The target, a GIY-YIG catalytic domain-containing protein from Eubacteriales: MKDKKSKKALRAQYEERTITGGVYVIRNTQSGQILLESTTDLTGSRNRFDFARKTGAGVNLKLQRDWSHLGGDQFEFEVLETLDKSETQTGEAFAEDLEVLEEFWQEKLKDAYFY

The starting antibody Fv: VH: EVQLQQSGPELVQPGASVKISCKTSGYNFEFFVMHWVKQSHGKSLEWIGGIWPLLDKTSYKQSFKDKATLTVDKSSSTAYMELNSLTSEDSAVYYCATFGYQYWGQGTLVTVSA VL: DILLTQSPAILSVSPGERVSFSCRASQSVRSGLHWFQQRINGSPRLLIEYASDLVSGIPSRFSGSGSGTDFTLTINSVESEDIADYYCQQGSGNPLTFGSGTKLEIK

The site combined the target's strands around Arg27, Ile34 and Glu78 with the stretches from His69 to Gln74 and from Leu109 to Tyr113. At the start, VH covered the strands and the Leu109 patch, while VL held the His69 stretch. Below, antibody residues are marked VH or VL, unmarked residues belong to the target, and numbering is sequential along each chain. Nothing was measured: all structures and outcomes came from computational prediction.

The first design combined VL R30N, S31Y and N94K, and computed binding went down sharply. VL Arg30 had rested against His69 and Gly71, VL Ser31 had shared a backbone hydrogen bond with His69, and VL Asn94 had hydrogen-bonded to Gln74. The mutant could not be placed reliably on the target, leaving the cause unclear.

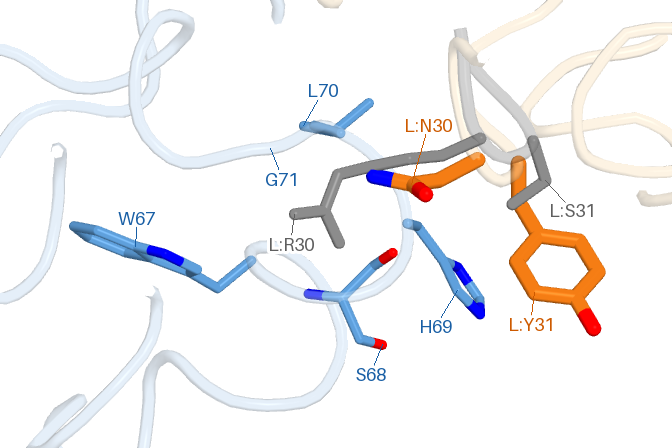
VL R30N and S31Y near His69 and Gly71, with old side chains in gray, new ones in orange and target residues in blue. The close-ups each come from a single predicted structure, whose polar contacts are dashed; the description keeps to bonds found in a majority of the models.

With VH Y101W and VL G91L, the antibody was predicted to bind better than the start. VH Tyr101 had only grazed Gln30, whereas the tryptophan hydrogen-bonded to it. VL Leu91 kept the glycine's backbone bond to Gln74 and added a side chain that lay against Gln30. Either contact with this glutamine may have helped, and both mutations were carried forward.

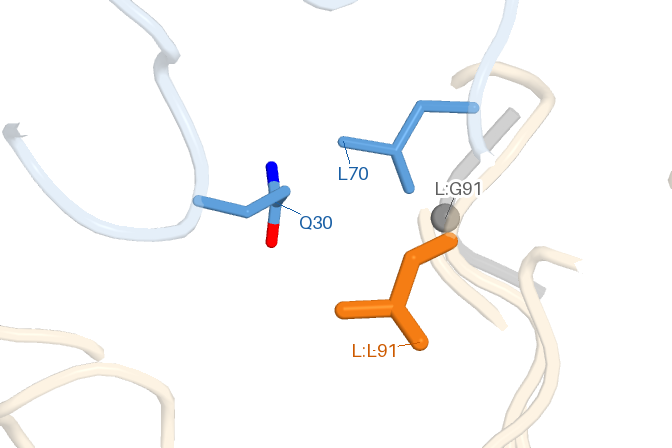
VL G91L beside Gln30 and Leu70.

Next came VH V33T, W52F and the reversion W101Y, and computed binding went up. Threonine is about valine's size but has a hydroxyl, which suits exposed loop backbone. Where the valine had made little contact, VH Thr33 hydrogen-bonded to the backbone of target Thr29 and Gly32, and its own backbone paired with that of target Ser31. VH Phe52 kept the contact with Arg27 but exchanged Ile34 for target Gly32. The restored VH Tyr101 preserved the bond to Gln30, which VH His35 now also engaged. This closer hold on the loop plausibly outweighed VL Ser31's loss of packing and backbone pairing with His69. All three mutations stayed.

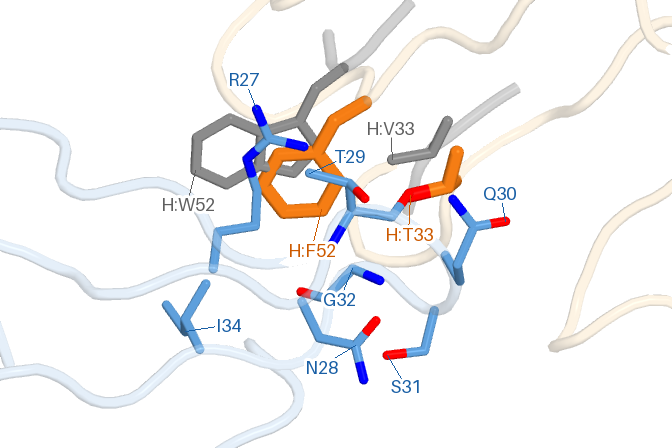
VH V33T and W52F with the target's Arg27 to Gly32 segment and Ile34.

A design with VL L91F and N94K was predicted to bind much worse than the best design so far. Both original residues had hydrogen-bonded to Gln74, and the leucine had also leaned on Gln30. A larger ring or a long, charged lysine may not fit there, but no trustworthy complex emerged to show this.

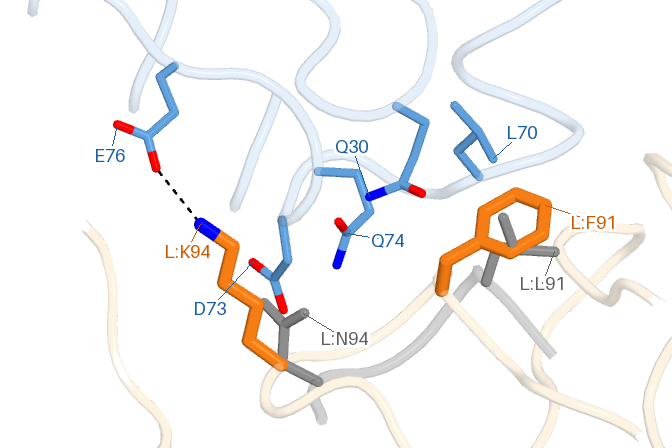
VL L91F and N94K near Gln30 and Gln74.

VH F31H together with VL S31Q sent computed binding far down. The histidine kept the phenylalanine's contacts with Asp111 and Ala112 and added a hydrogen bond to the Asp111 backbone. The glutamine kept the serine's bond to His69 while recovering packing and backbone pairing. These contacts did not explain the drop.

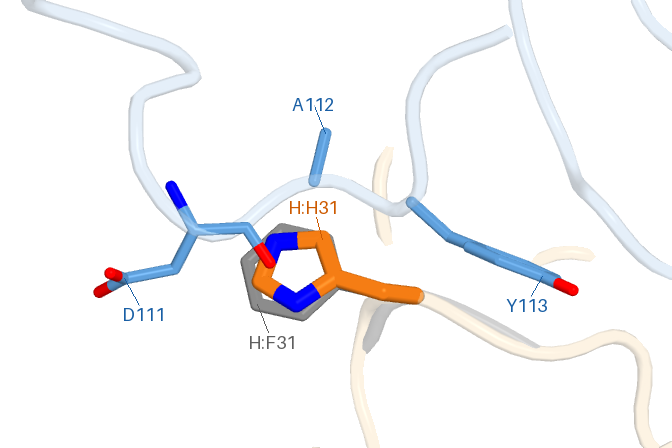
VH F31H beside Asp111, Ala112 and Tyr113.

Pairing VH L55V with VL L96E gave a design predicted to bind far worse. The shorter valine lost faint contacts with Val25 and Glu78, and the glutamate replaced packing against Gln30 with a hydrogen bond. Elsewhere, VH Thr33 lost its bond to target Gly32, and VH Lys57 gained a salt bridge to Glu76 but sat near the like charge of Arg27. Those shifts, or the cost of stripping water from a glutamate, could account for the result.

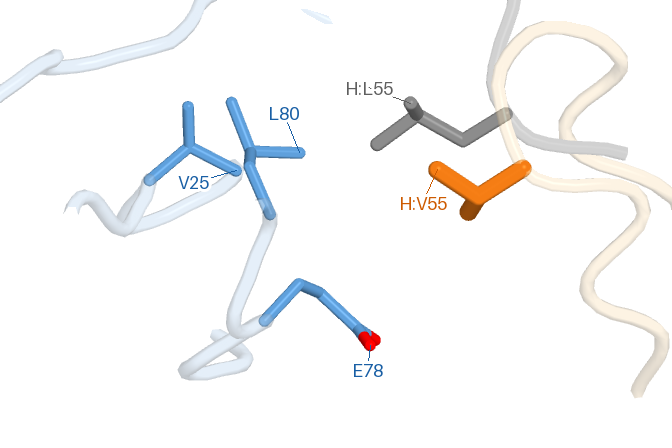
VH L55V near Val25, Glu78 and Leu80.

Computed binding went up with VL V29P and L96V. The proline, like the valine it replaced, only brushed Hi69's surface, and VL Val96 made less contact with Gln30 than the leucine had. The benefit may have been indirect: VL Ser31 regained its packing and backbone bond with His69, and VL Leu91 reached Leu70. This became the best design so far.

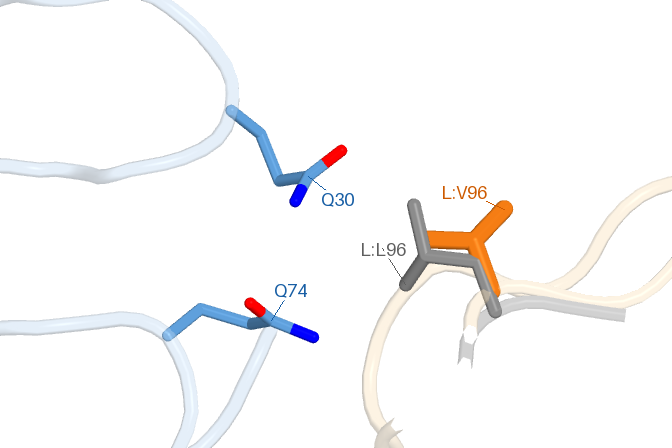
VL L96V with Gln30 and Gln74.

Adding VL S31L and N94S made computed binding go down. The leucine retained packing and backbone pairing with His69 but lacked the serine's side-chain hydrogen bond. VL Ser94 lost the asparagine's bonds to Gln74 and the Asp73 backbone. Losing these polar contacts was a likely cause.

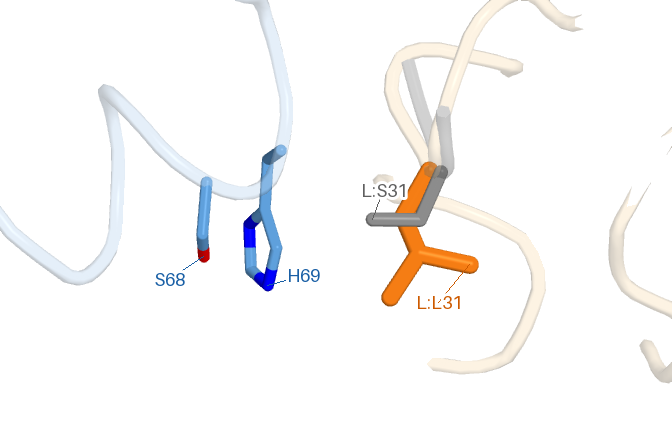
VL S31L next to Ser68 and His69.

The combination of VH F31N with VL Y50S and L91Y was predicted to bind much worse. It removed the aromatic rings lying against Asp111 and Ala112 and against His69 and Leu70, while enlarging the residue touching Gln30 and Leu70. Its placement was too uncertain to reveal new contacts.

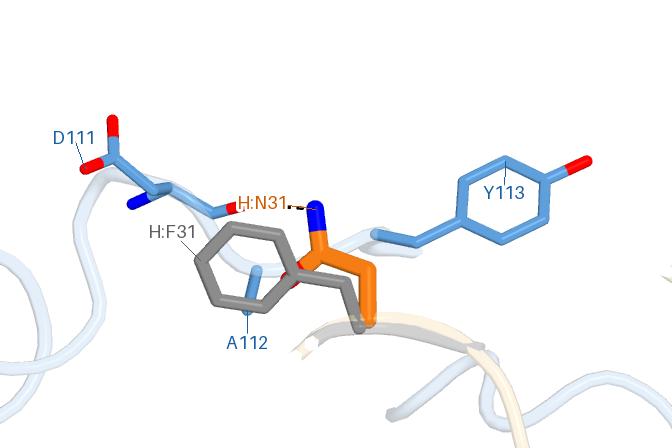
VH F31N near Asp111, Ala112 and Tyr113.

When VH F52W accompanied VL S31T, computed binding went down. The tryptophan still met Arg27 and Ile34 but no longer target Gly32, and VH Lys57 lost contact with Arg27. The threonine kept the hydrogen bonds to His69 without packing against it. Either larger side chain may have fitted less snugly.

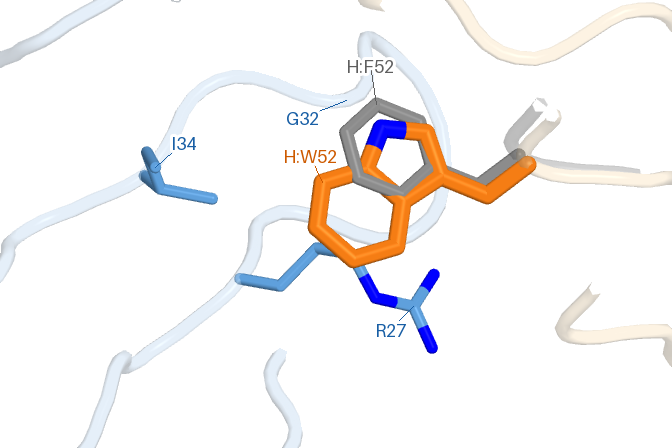
VH F52W with target Arg27, Gly32 and Ile34.

A design carrying VH F52I and L55P was predicted to bind far worse. The phenylalanine had spanned target Arg27, Gly32 and Ile34, whereas isoleucine reached only Arg27. The proline also met Arg27, while VH Lys57 traded its packing against Arg27 and Glu78 for a salt bridge to Glu76. Losing the flat ring or constraining the loop with proline may have been costly.

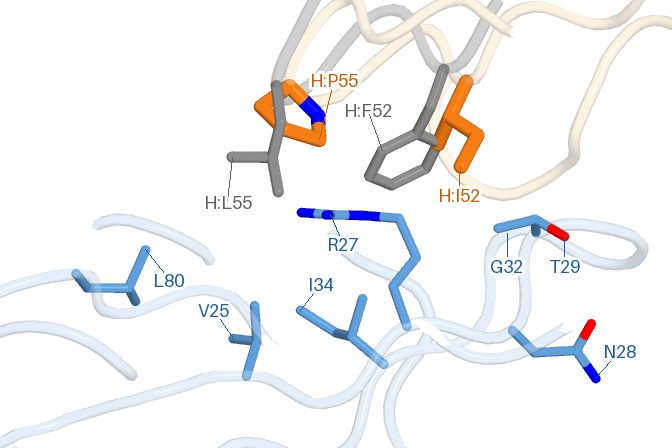
VH F52I and L55P around target Arg27, Gly32, Ile34 and Leu80.

VL R30D, Y50N and L91F together drove computed binding steeply down. All the replaced residues had touched Leu70, with VL Arg30 and VL Tyr50 also covering His69. Without a dependable model of the complex, the effects of charge reversal, ring removal and added bulk could not be separated.

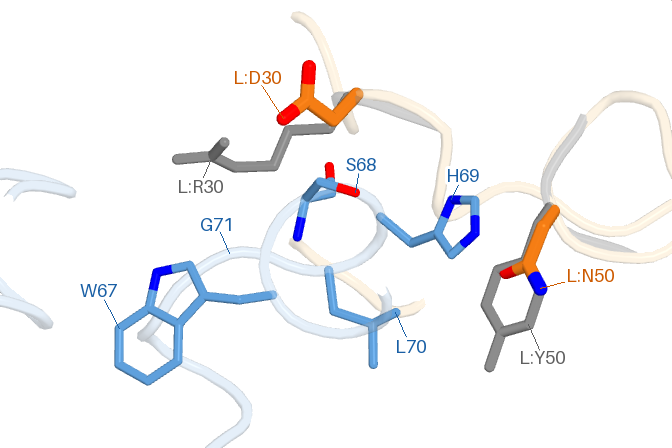
VL R30D and Y50N laid onto the earlier design's pose, near His69, Leu70 and Gly71.

With VL R30K and Y50R, the antibody was predicted to bind much worse. Lysine preserved the positive charge beside His69 and Gly71, while arginine put a charge where tyrosine had covered His69 and Leu70. Side-chain shape may matter here, though the mutant's position on the target was unresolved.

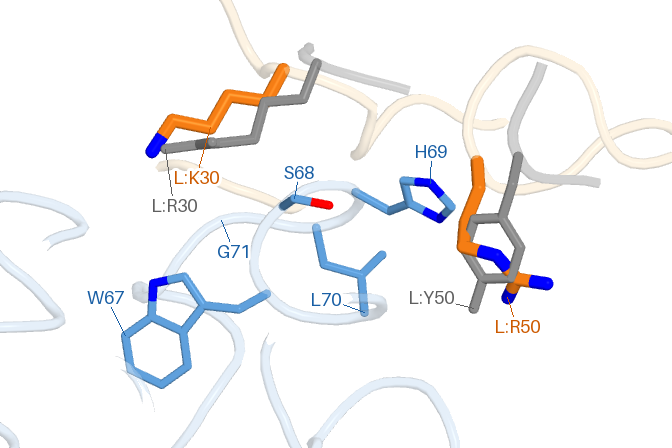
VL R30K and Y50R beside His69, Leu70 and Gly71.

After VH H35Q and VL G32M, computed binding went a long way down. The histidine had nestled against Gln30 and bonded to its backbone, and the glycine had paired with the backbone of His69. Methionine might crowd such a close approach, but there was no reliable structure to confirm that.

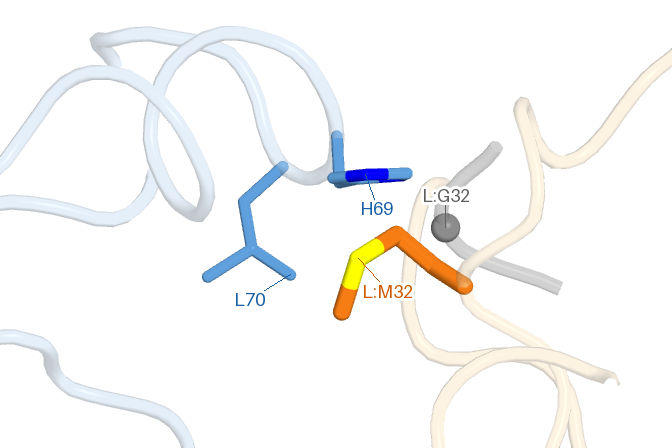
VL G32M near His69 and Leu70.

A design with VH L54F, D56G and F99G was predicted to bind better, and the mutations were kept. VH Phe54 took over the leucine's hydrophobic contact with Leu109, while the other two positions had no consistent target contact before or after. VH Phe31 now reached Leu109 too, and VH Asn28 bonded to the Asp111 backbone, although VH Phe52 lost Ile34 and VH Lys57 lost Arg27. The new ring or the flexible glycines may have helped VH settle onto the Leu109 patch.

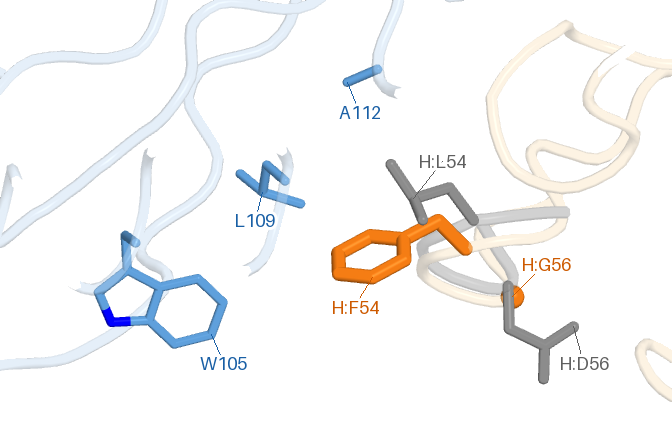
VH L54F and D56G with Trp105, Leu109 and Ala112.

This was the best design overall, predicted to bind far better than the start. It carried VH V33T, W52F, L54F, D56G and F99G, plus VL V29P, G91L and L96V.

Its sequence: VH: EVQLQQSGPELVQPGASVKISCKTSGYNFEFFTMHWVKQSHGKSLEWIGGIFPFLGKTSYKQSFKDKATLTVDKSSSTAYMELNSLTSEDSAVYYCATGGYQYWGQGTLVTVSA VL: DILLTQSPAILSVSPGERVSFSCRASQSPRSGLHWFQQRINGSPRLLIEYASDLVSGIPSRFSGSGSGTDFTLTINSVESEDIADYYCQQLSGNPVTFGSGTKLEIK

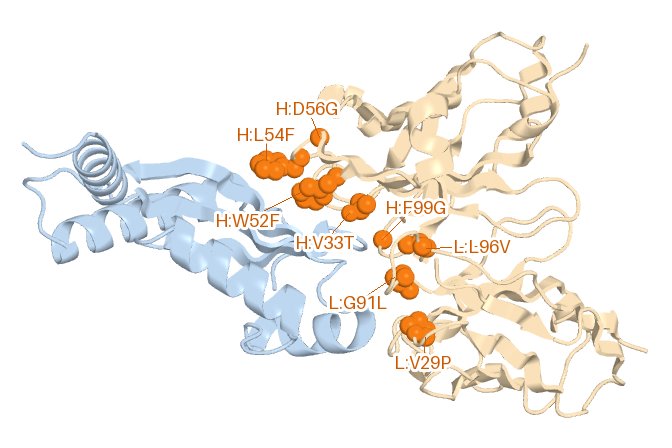
The final complex, with the target in pale blue, the antibody in pale orange and side chains that differ from the start as orange spheres.

Because mutations always came in groups, the preferences at single positions are inferences. Around Gln30, the predictions favored hydrogen-bonding side chains at VH Thr33, VH His35 and VH Tyr101, alongside an aliphatic VL Leu91 and a small, nonpolar VL Val96. They favored phenylalanine at VH 52 against Arg27 and target Gly32, and at VH 31 and 54 over Leu109. Along His69 to Gln74, they favored packing from VL Arg30 and VL Tyr50, small backbone-pairing residues at VL Ser31 and VL Gly32, and hydrogen bonds from VL Ser92 and VL Asn94.

The predictions disfavored designs with aromatics at VL 91, glutamate at VL 96, larger residues at VL 31 or 32, or replacements for VL Arg30, VL Tyr50, VL Asn94, VH Phe31 or VH Leu55. An extra hydrogen bond was no guarantee of better computed binding.